# Exploring a nanobody's interface with a GYD domain-containing protein

The target is a GYD domain-containing protein from Alphaproteobacteria: MATANYWLSFMVATERSAAKGVESLRRQSIYAAVQVFDSGYWDETTSFILFEADDDIDVVGKAVVAGLDSDLDLLILRKVSSASARYWGKVTQPTSLGGYVANIARLR

The starting nanobody, numbered sequentially rather than by an antibody scheme: QLQLVESGGGLVQAGGSMRLSCAASGSILYYPMGWHRQAPGKQRELVAAIFAEVAKYDDSVKGRFTISRDNTKNTVYLQMNSLKVEDTAVYYCARWEGRDPDNKYWGQGTQVTVSS

Predicted starting complex, target first:
Amino acid sequence: MATANYWLSFMVATERSAAKGVESLRRQSIYAAVQVFDSGYWDETTSFILFEADDDIDVVGKAVVAGLDSDLDLLILRKVSSASARYWGKVTQPTSLGGYVANIARLR
Amino acid sequence: QLQLVESGGGLVQAGGSMRLSCAASGSILYYPMGWHRQAPGKQRELVAAIFAEVAKYDDSVKGRFTISRDNTKNTVYLQMNSLKVEDTAVYYCARWEGRDPDNKYWGQGTQVTVSS
């Protein structure tokens, strides 16, 4: 696939995850995963990362959430070059989110 | 503190194959892992990285090298096929730690020498 720009936004809960560990470790996993796709990502605001990848949005999504806990954390991922978006985790108002972000779907 | 130990390097003829292993003293499950190499007089360069279902390769090794991991053994592998003299280098295993790209755990390296 051609290289595309992505952004993601996330919230990592302060609670410890029995399976995935403490907040700081889960937060670190997002940045570490992005670096597999793009070593030069942009992250000057908190909890938001711009990066490039040449993979499908579902492949990128599975990688960036792999260290997170779906009962505690959440993440939104957008492929800028297309109308594709995914949400994952403890999102309590998905209908409202869909009103702002076209073609958003739950990451499996 | 996490330790990474590479093994499997040595001397091989061009066109041959070799498999490197990297044993970790702790979990690698939720971290990207990778192989870098440094040839004499050159800077260390990324060869391959793996995380989740994604593997990435430097263009110079695509189709010849395969990175894989065994999370139950905390081990990462690099299968190197169709080796060329220019693949001669010290190969280092690394674990990405987070936001700072320079913040990695590194192994001590294993020498791979490809003779013509």

All structures and binding effects here are model predictions, so experiments might tell a different story.

Mutant 1. With E53D, the nanobody is predicted to bind about as readily as before. The glutamate, in the binder's CDR2 loop, only grazes target K62, and the shorter aspartate keeps the negative charge but finds no lasting partner. There seems to be little here to lose, and the starting design remains the baseline.

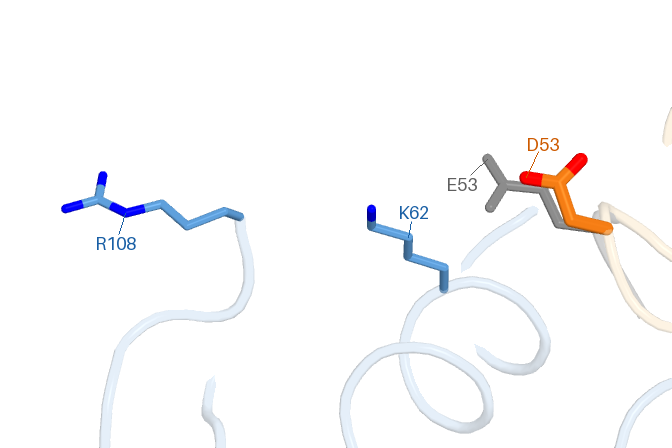
E53D near target K62 and R108, with the old side chain in gray, the new one in orange and target residues in blue. Each close-up shows one of several predicted models, with close polar atoms joined by dashes; the text goes by what most predictions agree on, which may be fewer bonds.

Mutant 2. Set against the baseline, P32M is predicted to bind far better. In CDR1, proline rests on A32 and V36 of a target helix, while methionine lies against Q35 and V36. A longer, flexible, nonpolar side chain may follow this surface more closely. Other binder residues shift too: Y30 leaves target G67 for L25 and S29 and hydrogen-bonds to the K20 backbone, while binder Y31 and F51 lose touch with target L25 and A63, respectively. The gain could therefore partly reflect a resettling of the interface. P32M joins the baseline.

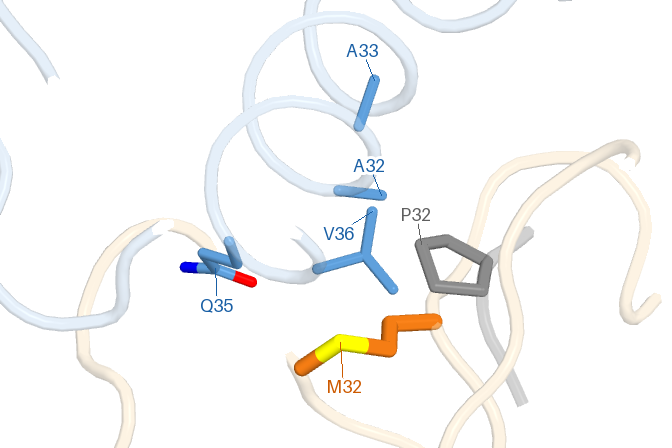
P32M beside target A32, A33, Q35 and V36.

Mutant 3. Y30S leaves the nanobody a roughly equal binder in the predictions. The CDR1 tyrosine touches target K20, L25 and S29 and hydrogen-bonds to the K20 backbone. Serine gives up K20 but still meets L25 and S29, and it bonds to the L25 backbone instead. The large ring appears dispensable when a small polar residue can make similar contacts. The baseline keeps Y30.

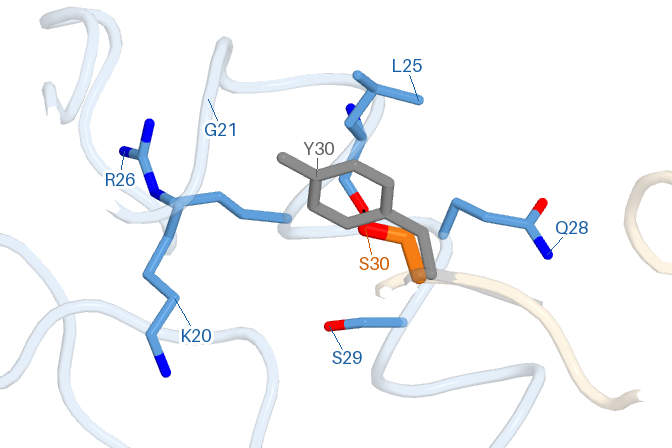
Y30S among target residues including K20, L25 and S29.

Mutant 4. R99K makes the modelled binder neither noticeably more nor less sticky toward the target. At this CDR3 position, both arginine and lysine lean on target Y31, make a backbone hydrogen bond to Y41 and form a salt bridge with D43. Lysine adds a backbone hydrogen bond to target Q35, with no clear benefit. Either long, positively charged side chain seems to serve, and R99 stays.

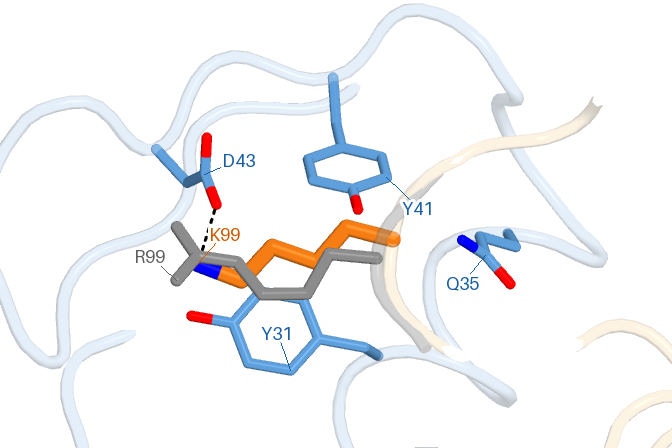
R99K with target Y31, Q35, Y41 and D43.

Mutant 5. The I50V mutant is expected to perform much like the baseline. Isoleucine at this CDR2 position only brushes target V36, and valine, one carbon smaller, does the same. Trimming a side chain so marginal to the interface apparently matters little, and the replacement is not carried forward.

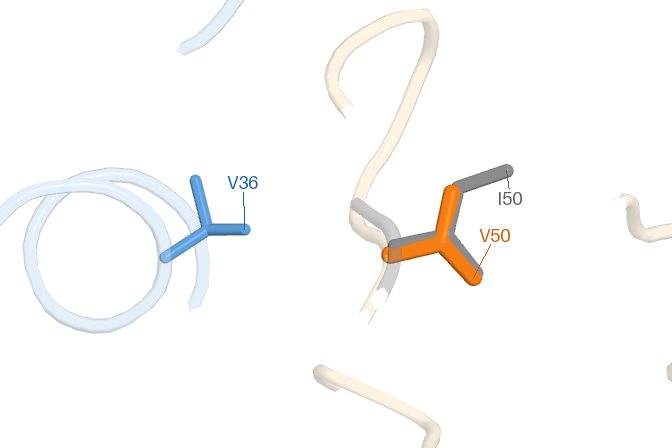
I50V near target V36.

Mutant 6. With V54L, the nanobody is predicted to bind far less readily. Valine in CDR2 sits against the hydrophobic target pair V36 and F37, and so does leucine, although binder F51 loses its own contact with V36. That modest change hardly explains so large a drop. One possibility is that valine fills a tight space, where the longer leucine disturbs the neighboring ring. The baseline keeps V54.

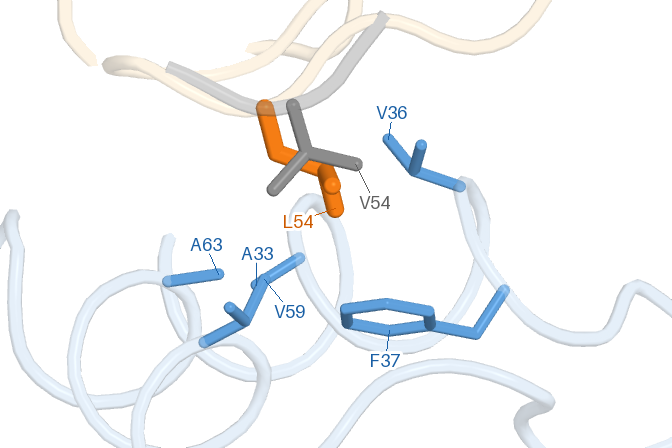
V54L with target A33, V36, F37, V59 and A63.

Mutant 7. Compared with the baseline, F51H is far worse in predicted binding. The CDR2 phenylalanine covers target S29, A32, A33 and V36, a helix face made of small, mostly nonpolar side chains. With histidine, no reliable bound arrangement emerges, so there are no new contacts to interpret. A smaller, more polar ring is probably a poor cover for this patch, and F51 stays.

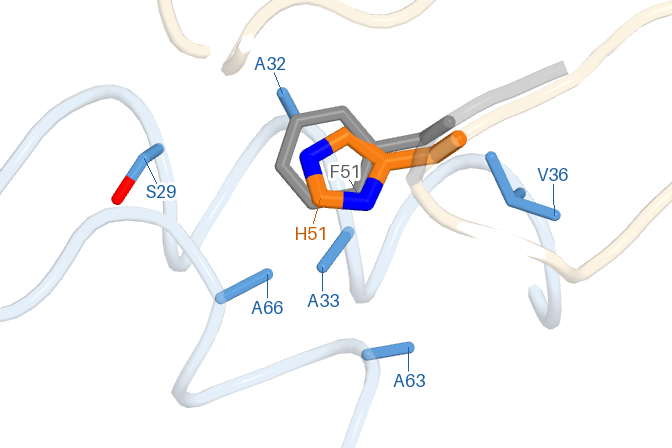
F51H with target S29, A32, A33, V36, A63 and A66.

Mutant 8. I50R is computed to leave the nanobody about as good a binder as it was. Arginine, like the isoleucine it replaces, makes only glancing contact with target V36. Since both a smaller nonpolar residue and a long charged one are tolerated, binder position 50 probably contributes little to recognition. The baseline is unchanged.

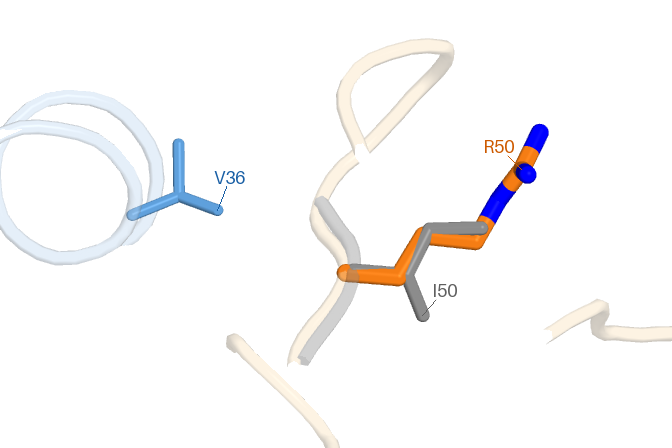
I50R near target V36.

Mutant 9. M32W renders the binder far less sticky in the predictions. Methionine lies on target Q35 and V36, whereas tryptophan leaves Q35, spreads over A32, A33, V36 and A63, and hydrogen-bonds to the S29 backbone. Binder F51 also picks up target A66, and binder V54 reaches K62 and A63. In CDR1, however, Y30 loses its bond to the target K20 backbone and its contact with S29, and binder Y31 comes off target Q28. The bulky ring may force a less favorable seating, a reminder that new contacts need not mean a better fit. The replacement is dropped.

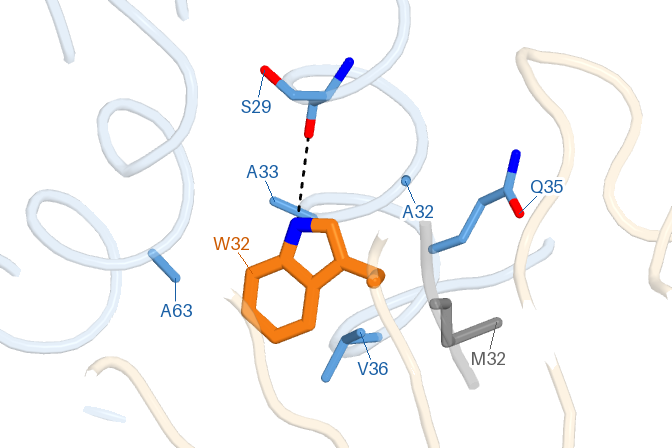
M32W with target S29, A32, A33, Q35, V36 and A63.

Mutant 10. The A49Y mutant is predicted to perform on a par with the baseline. Alanine in CDR2 scarcely reaches target V36, while tyrosine settles against it. Meanwhile, binder G98 loses its backbone hydrogen bond to target Q28. The gain and the loss may offset each other, and A49 is retained.

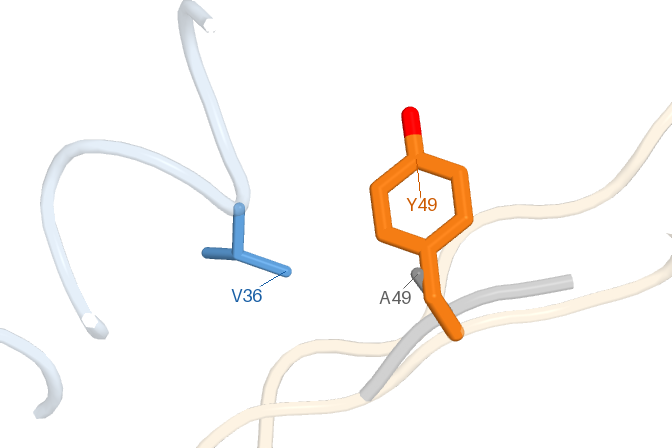
A49Y near target V36.

Mutant 11. With Y30V+A52Y, the nanobody is expected to bind less readily. Valine at position 30 keeps target L25 and S29 but loses both the packing and the hydrogen bond at K20. In CDR2, the new tyrosine presses on target A66, which alanine only skims. Serine at position 30 also gives up K20 at no clear cost, which casts some suspicion on A52Y, but valine is not serine and neither replacement is tested alone. Both are set aside.

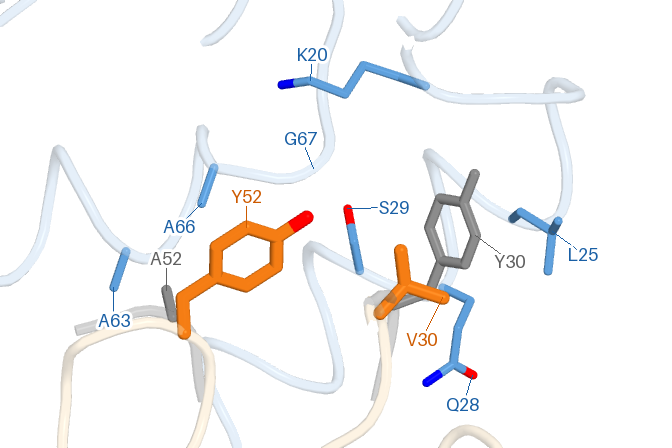
Y30V+A52Y among target residues including K20, L25, S29 and A66.

Mutant 12. Against the baseline, G98E comes out far worse in computed binding. This CDR3 glycine uses its backbone to hydrogen-bond with target Q28 and Q35, and the glutamate mutant cannot be placed on the target with confidence. Having no side chain lets glycine approach closely and adopt backbone angles that other residues find difficult. Glutamate may interfere with either ability, besides bringing a charge up to the helix. G98 stays.

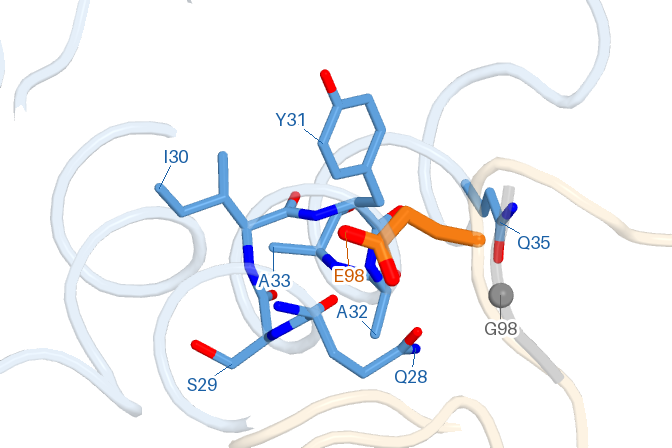
G98E laid onto the earlier design's pose, with target residues including Q28, Y31, A32 and Q35.

Mutant 13. Y31R+G98L leaves the nanobody a far weaker predicted binder. In the baseline, binder Y31 in CDR1 rests on target Q28, while G98 bonds to Q28 and Q35. The double mutant yields no trustworthy complex. The result fits the idea that position 98 has little room for a side chain, although exchanging the CDR1 ring for a charged arginine could also contribute. Neither replacement is kept.

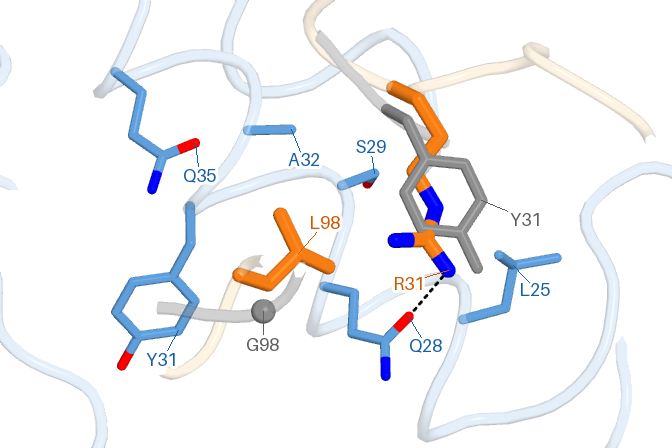
Y31R+G98L among target residues including L25, Q28 and Q35.

Mutant 14. K56W makes the modelled binder far less sticky toward the target. This CDR2 lysine does two jobs, lying against target V36 and F37 while forming salt bridges with D54 and D55. Its hydrocarbon stem and charged tip suit a spot where a greasy patch meets an acidic one. Tryptophan offers plenty of nonpolar surface but no positive charge, and the mutant's placement on the target is uncertain. Lost charge, added bulk or both could be responsible, and K56 remains.

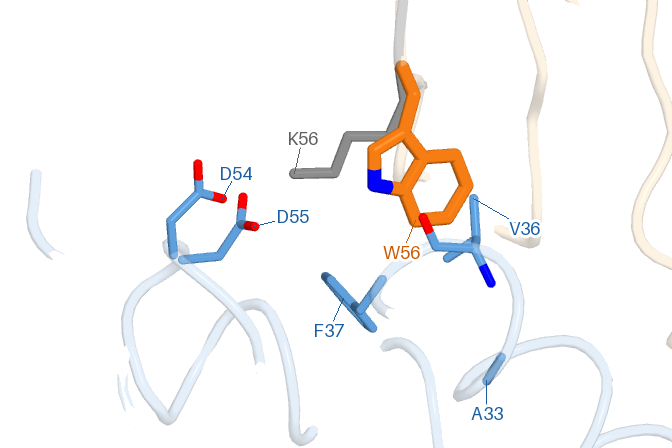
K56W laid onto the earlier design's pose, with target A33, V36, F37, D54 and D55.

Mutant 15. The M32L+D102N mutant is predicted to outperform the baseline. Leucine keeps methionine's contacts with target Q35 and V36 and adds A32. Binder Y30 shifts again, trading target L25, S29 and the hydrogen bond to K20 for A66, G67 and a backbone hydrogen bond to Q28. Position 102 in CDR3 has no persistent target contact as either aspartate or asparagine. Leucine's fit is the more visible explanation, but removing a negative charge could help indirectly, so the credit belongs to the pair. Both enter the baseline.

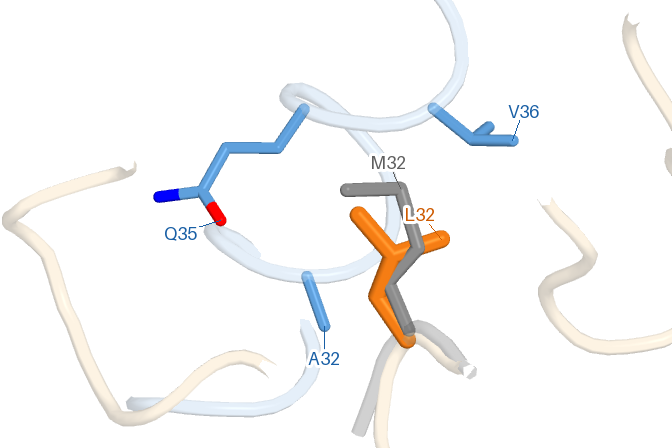
M32L beside target A32, Q35 and V36.

Mutant 16. With L32I+P101R, the nanobody is computed to bind less readily than the new baseline. Isoleucine touches the same target residues as leucine: A32, Q35 and V36. In CDR3, proline's contact with target Q35 gives way to an arginine contact with S39. Binder Y30 moves off target A66 and G67 and regains L25, S29 and the bond to the K20 backbone, while binder Y31 loses target L25. Isoleucine's branching near the backbone may unsettle CDR1, or losing proline may loosen CDR3. The two effects cannot be separated here, and neither replacement is adopted.

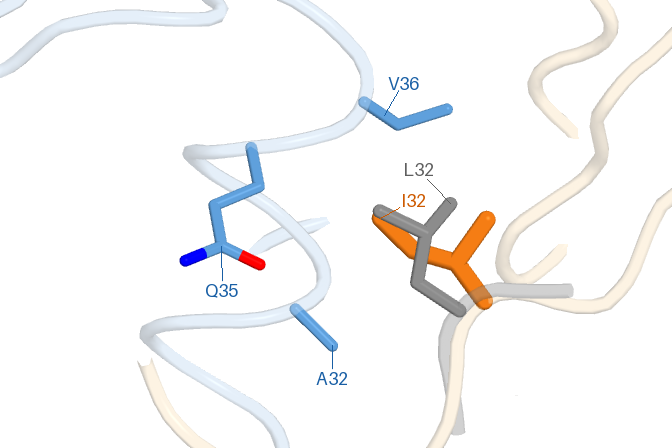
L32I beside target A32, Q35 and V36.

Mutant 17. Relative to the baseline, G98Q is worse in predicted binding. Glycine's backbone hydrogen bond to target Q35 is exchanged for one to Q28, which the glutamine also leans against. The binder's neighboring residues lose contacts too: R99 gives up hydrogen bonds to target Q35 and the D43 backbone, and P101 parts from Q35. Making room for a side chain seems to pull this stretch of CDR3 out of position, in keeping with the other replacements at 98. Glycine is retained.

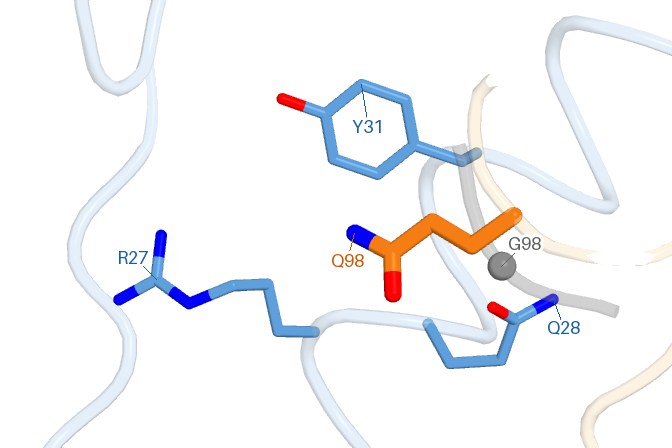
G98Q with target R27, Q28 and Y31.

Mutant 18. K56L+G98L is expected to leave the nanobody a far weaker binder. Leucine at 56 cannot reproduce lysine's salt bridges to target D54 and D55, and leucine at 98 adds bulk where glycine bonds to target Q35. No dependable bound structure is available to show what happens instead. Both positions have already looked sensitive, so either replacement or both could account for the drop, and the baseline stands.

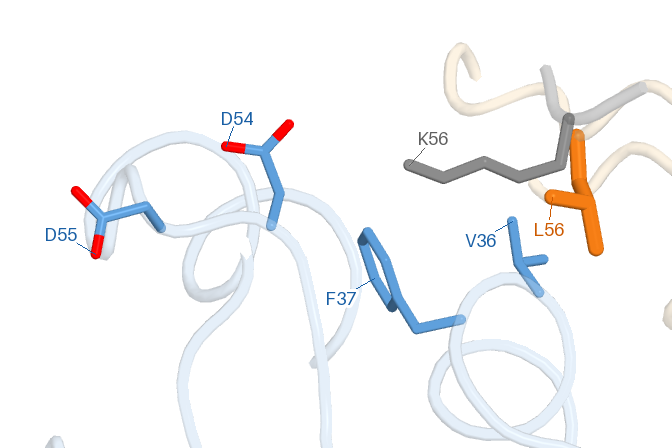
K56L with target V36, F37, D54 and D55.

The best design overall is mutant 15, which differs from the start by P32L+D102N. It has a confidently modelled interface and is predicted to bind far better than the starting nanobody.

Its sequence is: QLQLVESGGGLVQAGGSMRLSCAASGSILYYLMGWHRQAPGKQRELVAAIFAEVAKYDDSVKGRFTISRDNTKNTVYLQMNSLKVEDTAVYYCARWEGRDPNNKYWGQGTQVTVSS

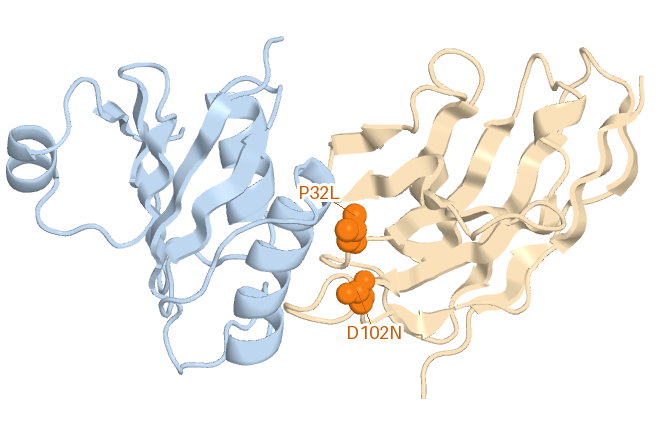
The whole final complex, with the target in pale blue, the binder in pale orange and the side chains that differ from the start as orange spheres.

What does this target want from a binder? The predictions favor well-fitted nonpolar side chains along the target helix that carries A32, A33, V36 and F37. At binder position 32, that means a medium-sized residue: methionine, or leucine as tested alongside D102N. Next to it, they favor phenylalanine at 51 over the helix's small side chains, and a compact valine at 54 against target V36 and F37.

Around that core, the predictions favor positive charge facing the target's acidic loop residues, with binder K56 paired to D54 and D55, and arginine or lysine at 99 paired to D43. Glycine is preferred at binder position 98, probably because it lets the CDR3 backbone lie close to target Q35.

The binder has more latitude at 30, 49, 50 and 53, where the single replacements tried make little predicted difference. The changes to avoid, on this computed evidence, are a bulky ring at 32, a polar ring at 51, a longer side chain at 54, a hydrophobic substitute for the lysine at 56 and an added side chain at 98.